The target is a BadM/Rrf2 family transcriptional regulator from Chloroflexota.

Target sequence: MRISSKGEYGLRAVFDLAQHYGEGPIQSESIAIRQGIPVNYLNQLLITLRRAGLVESLRGPQGGHLLARSPETISLLEVLTVLEGPILPTEGGRDDLQPTEPLDRALIDEVWSELRTLIEQRLAGLTLDDLCQRKRSRDGAVMYYI

Starting minibinder sequence: NPVSPNSPEFRRYRAALARYRYLLARARAAGGTIEEEDEIYEEVFEEFSDDEVLESAELEMALQ

The two are predicted to dock like this:
């Protein structure tokens, strides 16, 4: 199973905003350069993120983008759900052909449901602030030995 | 890159981008809001609902 480019770029974008939280608005061009995101695609992602209430934007020379909430309040599950929708289809199989062995599909569907639950629990337990802390810890270690 | 510089998809993308830049400049001159600008983007790029095609076209444009 793979996260799409939309999910990956979008997560990079909000992580970049989280790292600069409290420093005022950040221009999309700066995010694009740091994260290696095509700038017009980033602007599309920012529209989705604004509509979901994760990003706010300000116009003018001091303008740009910022997280609408503190990084510690935003989980990776919330970000990916906004960008990708449900990680696994919840209505999959409803319109399928009617097989003669319905238990076989139901047992396999139970496996997918269990994996989805584990993935969602892990993502819900990891915030943007947790990623920022991981980065500071690794950057701090390098700085001490150089 | 699945979108080449001579493909019909890339030509449609370039035309959409030129139209977007024109409409955006007009909206800003008229004092438009960020929400109005977002609506312009979504309307202009509606035909690129396939995110893979849009991303590929954006990468090809950046290589230009």
């Amino acid at each position: 199973m793979r996260i799409s480019s939309k999910g990956e770029y979008g997560l990079r974008a909000v992580f970049d905003l989280a790292q600069h939280y409290g420093e005022g608005p950040i221009q999309s061009e700066s995010i694009a350069i740091r994260q290696g995101i095509p700038v017009n695609y980033l602007n599309q992602l920012l529209i989705t993120l604004r509509r979901a209430g994760l990003v706010e934007s300000l116009r003018g020379p001091q303008g740009g983008h910022l997280l609408a909430r503190s990084p510690e309040t935003i989980s990776l599950l919330e970000v990916l759900t906004v960008l990708e929708g449900p990680i696994l289809p919840t209505e999959g199989g409803r319109d399928d052909l009617q097989p003669t062995e319905p238990l076989d599909r139901a047992l396999i569907d139970e496996v997918w449901s269990e994996l989805r639950t584990l993935i969602e629990q892990r993502l819900a337990g990891l915030t943007l602030d947790d990623l920022c802390q991981r980065k500071r810890s690794r950057d701090g270690a390098v700085m001490y030995y150089i | 890159n699945p979108v080449s510089p001579n493909s019909p998809e890339f030509r449609r993308y370039r035309a959409a981008l030129a139209r977007y830049r024109y409409l955006l400049a007009r909206a800003r001159a008229a004092g438009g809001t960020i929400e109005e600008e977002d609506e312009i983007y979504e309307e202009v790029f509606e035909e690129f609902s396939d995110d893979e095609v849009l991303e590929s076209a954006e990468l090809e444009m950046a290589l230009q």

All structures and outcomes here are computed rather than measured, with each effect judged by comparing predicted interfaces.

The first design combines Glu37Pro and Leu54Ile. In the starting binder, Glu37 on helix 2 forms a salt bridge with target Arg59, while Leu54 on helix 3 only grazes target Gln44. The modelled interaction gets weaker, and the binder can no longer be placed reliably. Proline removes the charge and tends to disrupt helices, making it the likelier cause, though the two changes are not tested separately. The starting binder remains the parent, meaning the best design so far, on which the next is built.

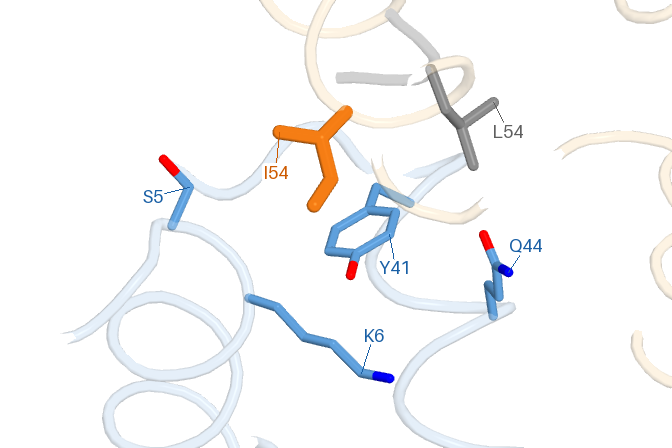
Leu54Ile near target Ser5, Lys6, Tyr41 and Gln44, with the old side chain in gray, the new one in orange and target residues in blue. Each close-up shows one of several predicted models, with close polar atoms joined by dashes; the text goes by what most predictions agree on, which may be fewer bonds.

Next come Thr33Glu and Asp51Tyr. Binder Thr33 sits in a loop, brushing target Arg59, and Asp51 on helix 3 pairs with target Lys6. The result is a weaker modelled interaction with no dependable pose, so neither change is kept. A bulky, neutral tyrosine cannot replace a salt bridge to lysine, which may account for the loss.

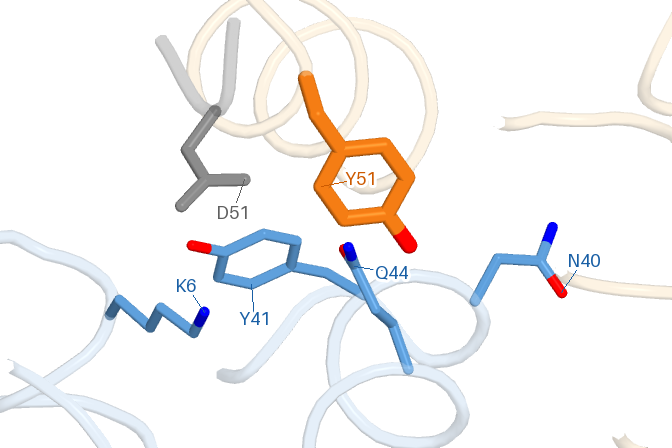
Asp51Tyr, overlaid on the parent's pose, with target Lys6, Asn40, Tyr41 and Gln44.

Ile34Glu and Glu58Tyr alter two separate patches. Binder Ile34, on helix 2, rests against target Arg50, Ser57, Leu58 and Arg59, while Glu58 on helix 3 touches and hydrogen-bonds to target Asn40. Together they weaken the modelled interaction, and the parent stays. The placement is too uncertain to read new contacts, but putting a charge where a hydrophobic side chain was packed could be costly, as could disturbing the hydrogen bond.

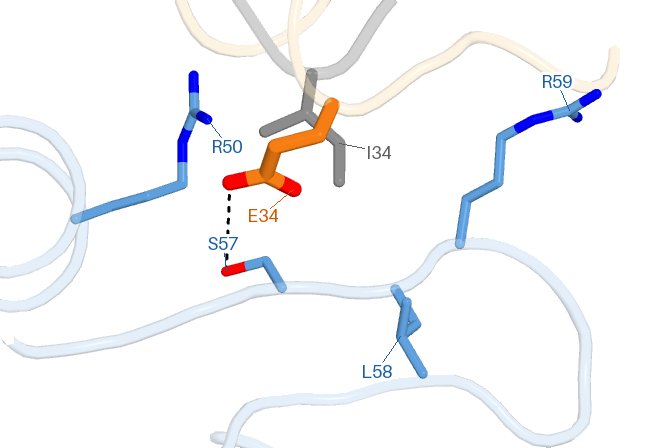
Ile34Glu among target Arg50, Ser57, Leu58 and Arg59.

Thr33Gln is then paired with Asp38Arg. Binder Thr33 has only its light touch on target Arg59, whereas Asp38 on helix 2 lies against target Ile47 and forms a salt bridge with target Arg50. The modelled interaction comes out weaker, without a trustworthy pose, and both changes are dropped. The charge reversal is the natural suspect, since it would set one arginine opposite another.

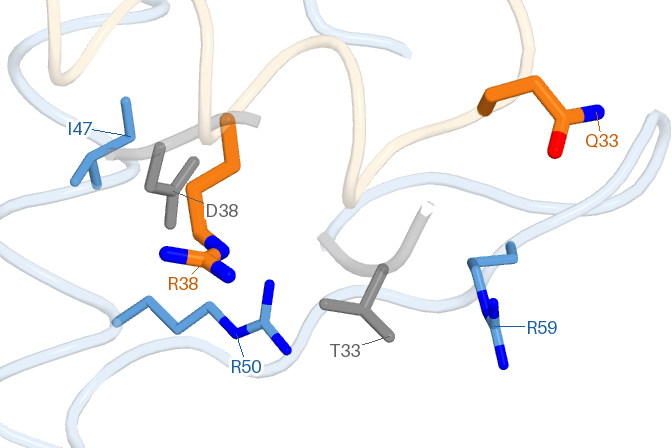
Asp38Arg and Thr33Gln with target Ile47, Arg50 and Arg59.

The next design carries Glu39Gln on helix 2 and Leu59Ala on helix 3, where the old residues just reach target Arg51 and Pro38, respectively. The modelled interaction is essentially unchanged, and the parent is retained. Binder Gln39 still skims target Arg51, and Ala59 has no consistent contact. Apparently neither the acid nor the large hydrophobic side chain contributes much at these peripheral positions.

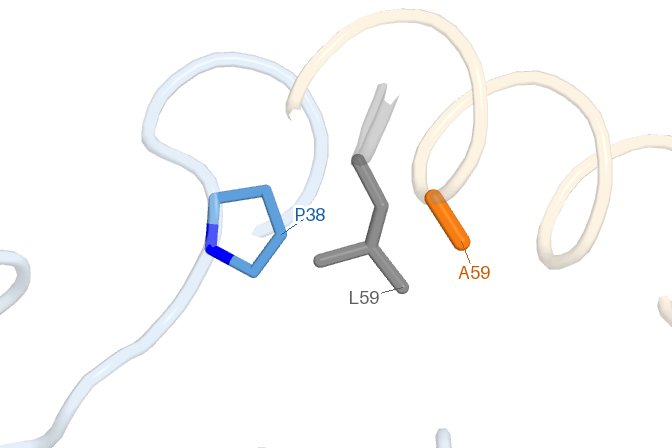
Leu59Ala beside target Pro38.

Val53Phe and Leu54Val change neighbors on helix 3. Binder Val53 has no regular partner on the target, and Leu54 makes only glancing contact with target Gln44. Here the modelled interaction gets stronger, and this design becomes the parent. Binder Val54 now packs against target Tyr41, and the binder's own Tyr41 gains a hydrogen bond to target Gln44. Phe53 makes no lasting contact in this pose. The shorter valine may let the helix settle against the target's aromatic ring, although a contribution from the phenylalanine cannot be excluded.

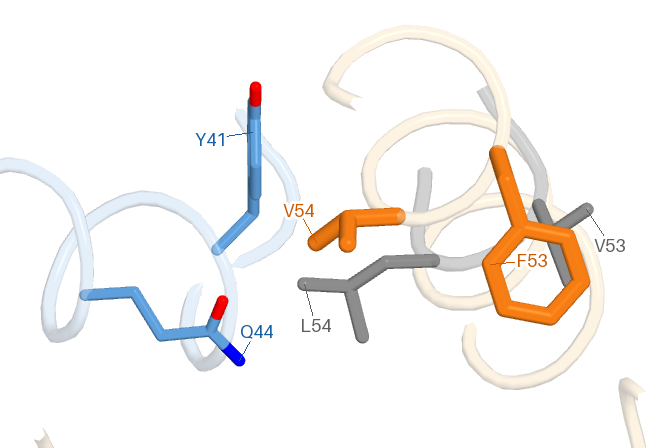
Leu54Val and Val53Phe with target Tyr41 and Gln44.

Glu37Gln and Glu58Arg are made on this new parent. Binder Glu37 holds its salt bridge to target Arg59, and Glu58 now lies against target Asn40 and Tyr41 while hydrogen-bonding to target Gln44. A much weaker modelled interaction follows, with no reliable placement, and the pair is discarded. Neutralizing one acid and reversing another probably suits this arginine- and lysine-bearing surface poorly.

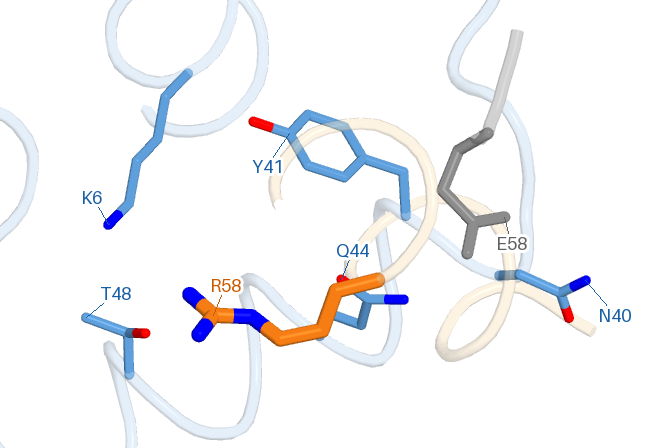
Glu58Arg, overlaid on the parent's pose, with target Lys6, Asn40, Tyr41, Gln44 and Thr48.

Glu42Asp and Asp50Glu keep their charges but alter side-chain length. Binder Glu42 on helix 2 leans on target Arg51 and forms a salt bridge with it, while Asp50 on helix 3 has no stable contact. The modelled interaction becomes much stronger, and both changes are carried forward. Asp42 keeps the salt bridge, and Glu50 packs against target Lys6 and Tyr41 and hydrogen-bonds to target Tyr41 and Gln44. The extra methylene plausibly gives it the reach that aspartate lacked, though the change at 42 may also help.

The pose shifts as well. Binder Leu17 meets target Asn40, binder Phe53 meets target Tyr41, and binder Asp38 gains a backbone hydrogen bond with target Arg51. In exchange, binder Tyr13 loses its hydrogen bond to target Gln44, and binder Glu55 leaves target Tyr9 and Tyr41.

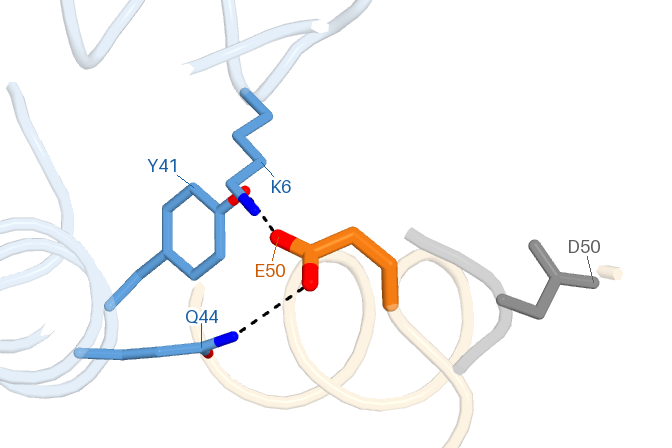
Asp50Glu with target Lys6, Tyr41 and Gln44.

Asp38Glu and Glu50Asp also trade one acid for the other. In the parent, Asp38 contacts target Ile47, Arg50 and Arg51, and Glu50 engages target Lys6, Tyr41 and Gln44. This pair weakens the modelled interaction sharply and is not kept. Glu38 actually adds a salt bridge to target Arg51, but Asp50 loses its hold on the target. The binder shifts, losing the packing of Phe53 on target Tyr41 and Gln44 and of Val54 on target Ser5. New polar contacts from binder Tyr13, Glu35 and Asp51 do not compensate. This suggests that reach at position 50 matters more than extra salt bridges elsewhere.

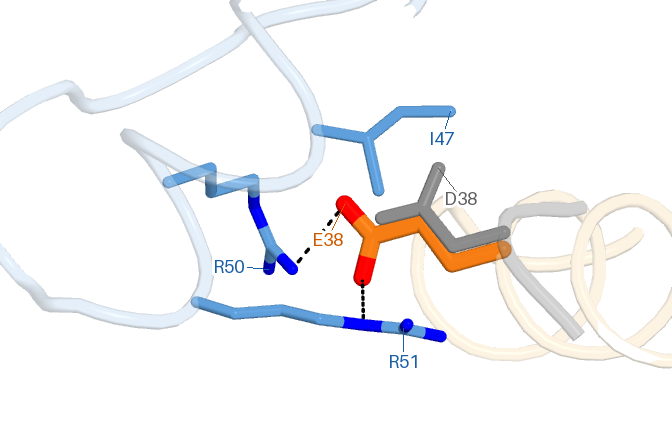
Asp38Glu with target Ile47, Arg50 and Arg51.

The following design has Thr33Lys and Asp42Thr. Binder Thr33 by now makes a backbone hydrogen bond with target Arg59, and Asp42 pairs with target Arg51. The modelled interaction is far weaker, the pose is unresolved, and the parent stands. Threonine gives up the salt bridge while lysine brings positive charge near an arginine, so either could be responsible.

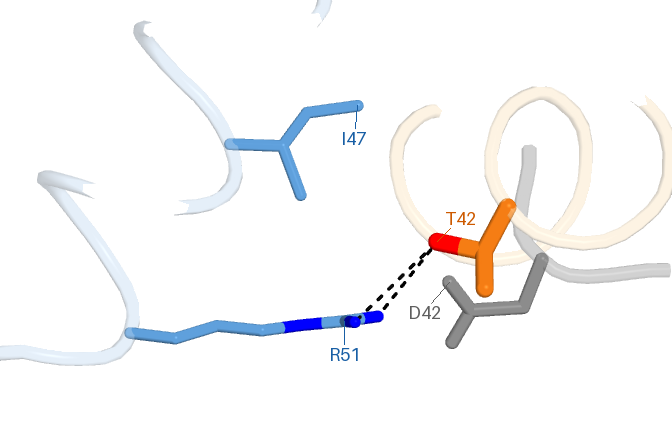
Asp42Thr beside target Ile47 and Arg51.

Glu37Asp shortens the binder's partner for target Arg59, and Ala57Phe enlarges a helix 3 residue that sits against target Pro38. With both in place the modelled interaction weakens greatly, so the design is set aside. No convincing pose emerges. Aspartate may fall short of the arginine, or a phenyl ring may not fit where a methyl group did.

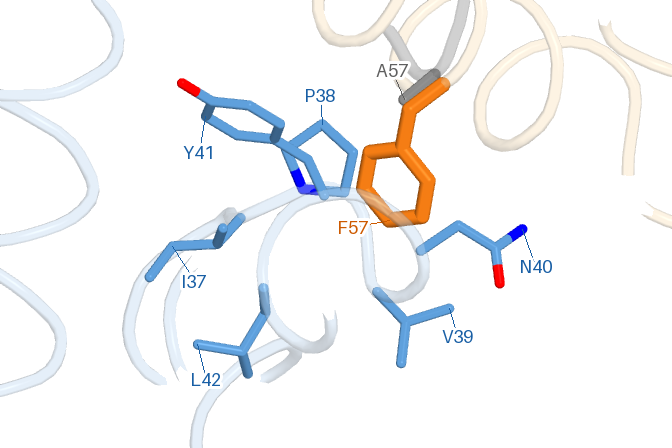
Ala57Phe, overlaid on the parent's pose, along target Ile37 to Leu42, including Pro38.

Glu50Asn and Glu60Asp both lie on helix 3. Binder Glu50 contacts target Lys6, Tyr41 and Gln44, and Glu60 hydrogen-bonds to target Asn40. The outcome is a far weaker modelled interaction, leaving the parent in place. Neither shorter residue keeps a steady contact. The pose moves, and binder Leu17, Ile34 and Phe53 come off target Asn40, Arg59 and Tyr41, respectively. Several earlier contacts return, including binder Tyr13 with target Gln44 and binder Asp51 with target Lys6. Those two also appear with Glu50Asp, hinting that a short side chain at 50 lets the binder slip into a less favorable arrangement.

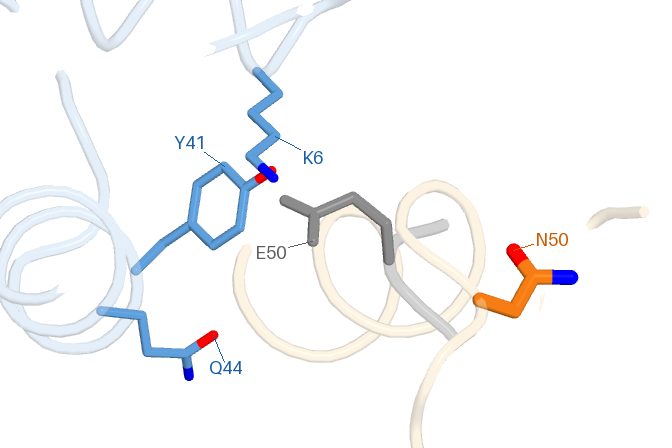
Glu50Asn with target Lys6, Tyr41 and Gln44.

Arg21Leu and Gly32Lys come next. Binder Arg21 on helix 1 scarcely reaches target Asn40, and Gly32 in the loop makes a backbone hydrogen bond with target Arg59. The modelled interaction stays about level, so the parent is unchanged. Leu21 has no consistent contact, and Lys32 preserves the hydrogen bond, presumably because a main-chain interaction depends little on the side chain.

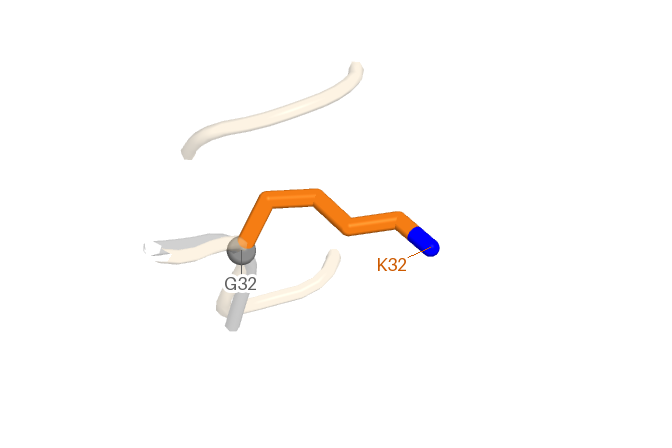
Gly32Lys, with no target residue close enough to be drawn.

Another design joins Ile34Glu with Glu50His. Binder Ile34 nestles against target Arg50, Ser57 and Arg59, while Glu50 spans target Lys6, Tyr41 and Gln44. The modelled interaction gets weaker, and neither change is adopted. Glu34 forms a salt bridge with target Arg50 but packs only against that residue. His50 keeps the glutamate's contacts except the hydrogen bond to target Gln44. Binder Asp38 trades packing on target Ile47 for packing and a salt bridge with target Arg51, while binder Thr33 and Val54 lose contacts with target Arg59 and Ser5, respectively. Histidine seems a partial substitute at 50, and the added ion pairs apparently cannot offset what is lost.

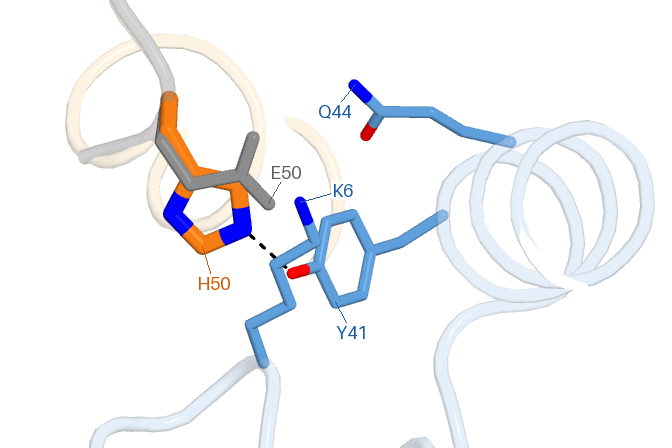
Glu50His with target Lys6, Tyr41 and Gln44.

Asp38His and Glu60His replace two binder acids, the first touching target Ile47, Arg50 and Arg51 and the second hydrogen-bonding to target Asn40. The modelled interaction ends up much weaker than the parent's, and the changes are dropped. There is no dependable pose to inspect, but histidine is mostly neutral and would probably be a poor partner for target Arg50.

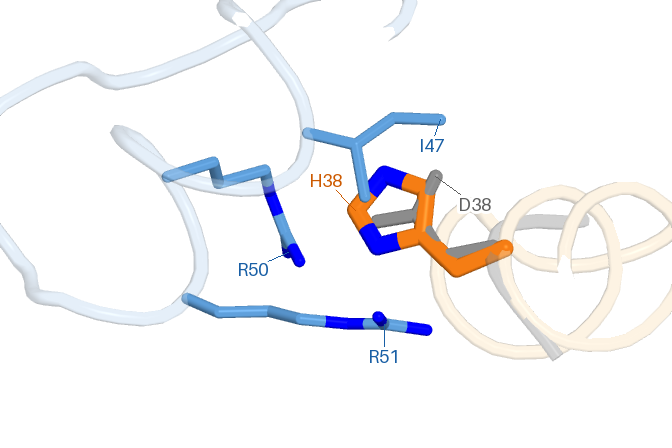
Asp38His with target Ile47, Arg50 and Arg51.

Asp38Ser and Glu39Gln neutralize adjacent acids on helix 2. Binder Asp38 has its contacts with target Ile47, Arg50 and Arg51, while Glu39 merely brushes that last arginine. This weakens the modelled interaction, so the parent continues. Ser38 keeps only a hydrogen bond to target Arg50, Gln39 remains marginal, and binder Glu35 picks up salt bridges to target Arg50 and Arg51. Since Glu39Gln was part of an earlier neutral pair, the lost charge and packing at 38 are the likelier explanation.

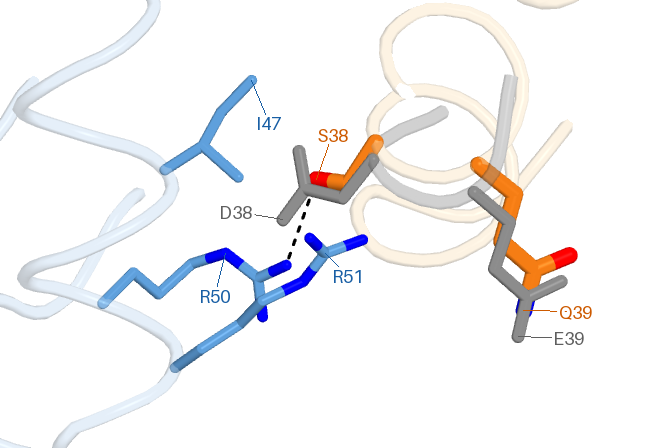
Asp38Ser and Glu39Gln with target Ile47, Arg50 and Arg51.

Tyr41Phe is tried with Ser56Leu. The binder's Tyr41, on helix 2, lies against target Gln44 and Ile47 and hydrogen-bonds to that glutamine, while Ser56 on helix 3 has no regular target contact. The modelled interaction strengthens, and both changes are kept. Phe41 retains the packing without the hydrogen bond, and Leu56 finds no steady partner. Also gone are the backbone hydrogen bond between binder Asp38 and target Arg51 and the hydrogen bond from binder Glu50 to target Gln44. The contacts do not explain the gain, though they suggest that the hydroxyl is dispensable.

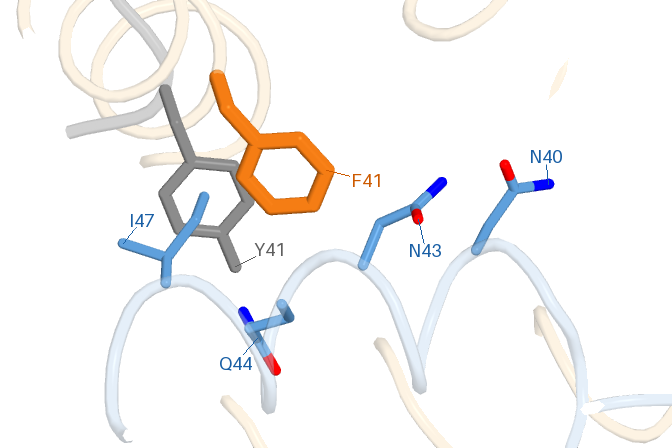
Binder Tyr41Phe with target Asn40, Asn43, Gln44 and Ile47.

That design is the best overall. It carries Tyr41Phe, Glu42Asp, Asp50Glu, Val53Phe, Leu54Val and Ser56Leu, its interface is confidently predicted, and its modelled interaction is much stronger than the starting binder's.

Final sequence: NPVSPNSPEFRRYRAALARYRYLLARARAAGGTIEEEDEIFDEVFEEFSEDEFVELAELEMALQ

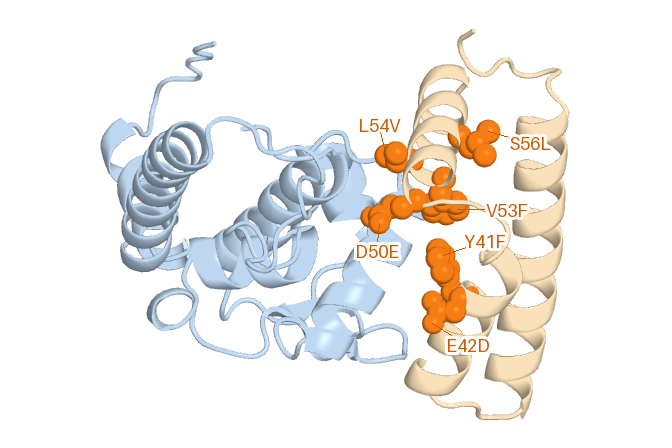
The whole final complex, with the target in pale blue, the binder in pale orange and side chains that differ from the start as orange spheres.

For this target, the predictions favor an acidic helix 2, with binder Glu37, Asp38 and Asp42 facing target Arg59, Arg50 and Arg51, respectively. Alongside those acids, they favor hydrophobic packing from Ile34 against target Arg50, Ser57 and Arg59, and an aromatic ring at binder position 41 against target Gln44 and Ile47. Binder loop positions 32 and 33 add backbone hydrogen bonds to target Arg59.

On helix 3, they favor glutamate at 50, long enough in the final model to form a salt bridge with target Lys6 and a hydrogen bond with target Tyr41. A nonpolar face follows, with Phe53 on target Asn40, Tyr41 and Gln44, Val54 on target Tyr9 and Tyr41, and the small Ala57, together with Met61, on target Pro38. Binder Glu58 hydrogen-bonds to target Tyr9, while binder Glu60, Tyr13 and Leu17 surround target Asn40.

Because every design changes two residues, lessons about single positions remain inferences. Still, the predictions argue against removing or reversing the acids that pair with the target's basic residues, shortening the glutamates at binder positions 37, 50 or 60, putting a charge at 34, or adding bulk at 57. Binder positions 21, 32, 39 and 59 look more tolerant, and extra salt bridges are not favored when they come at the expense of established packing.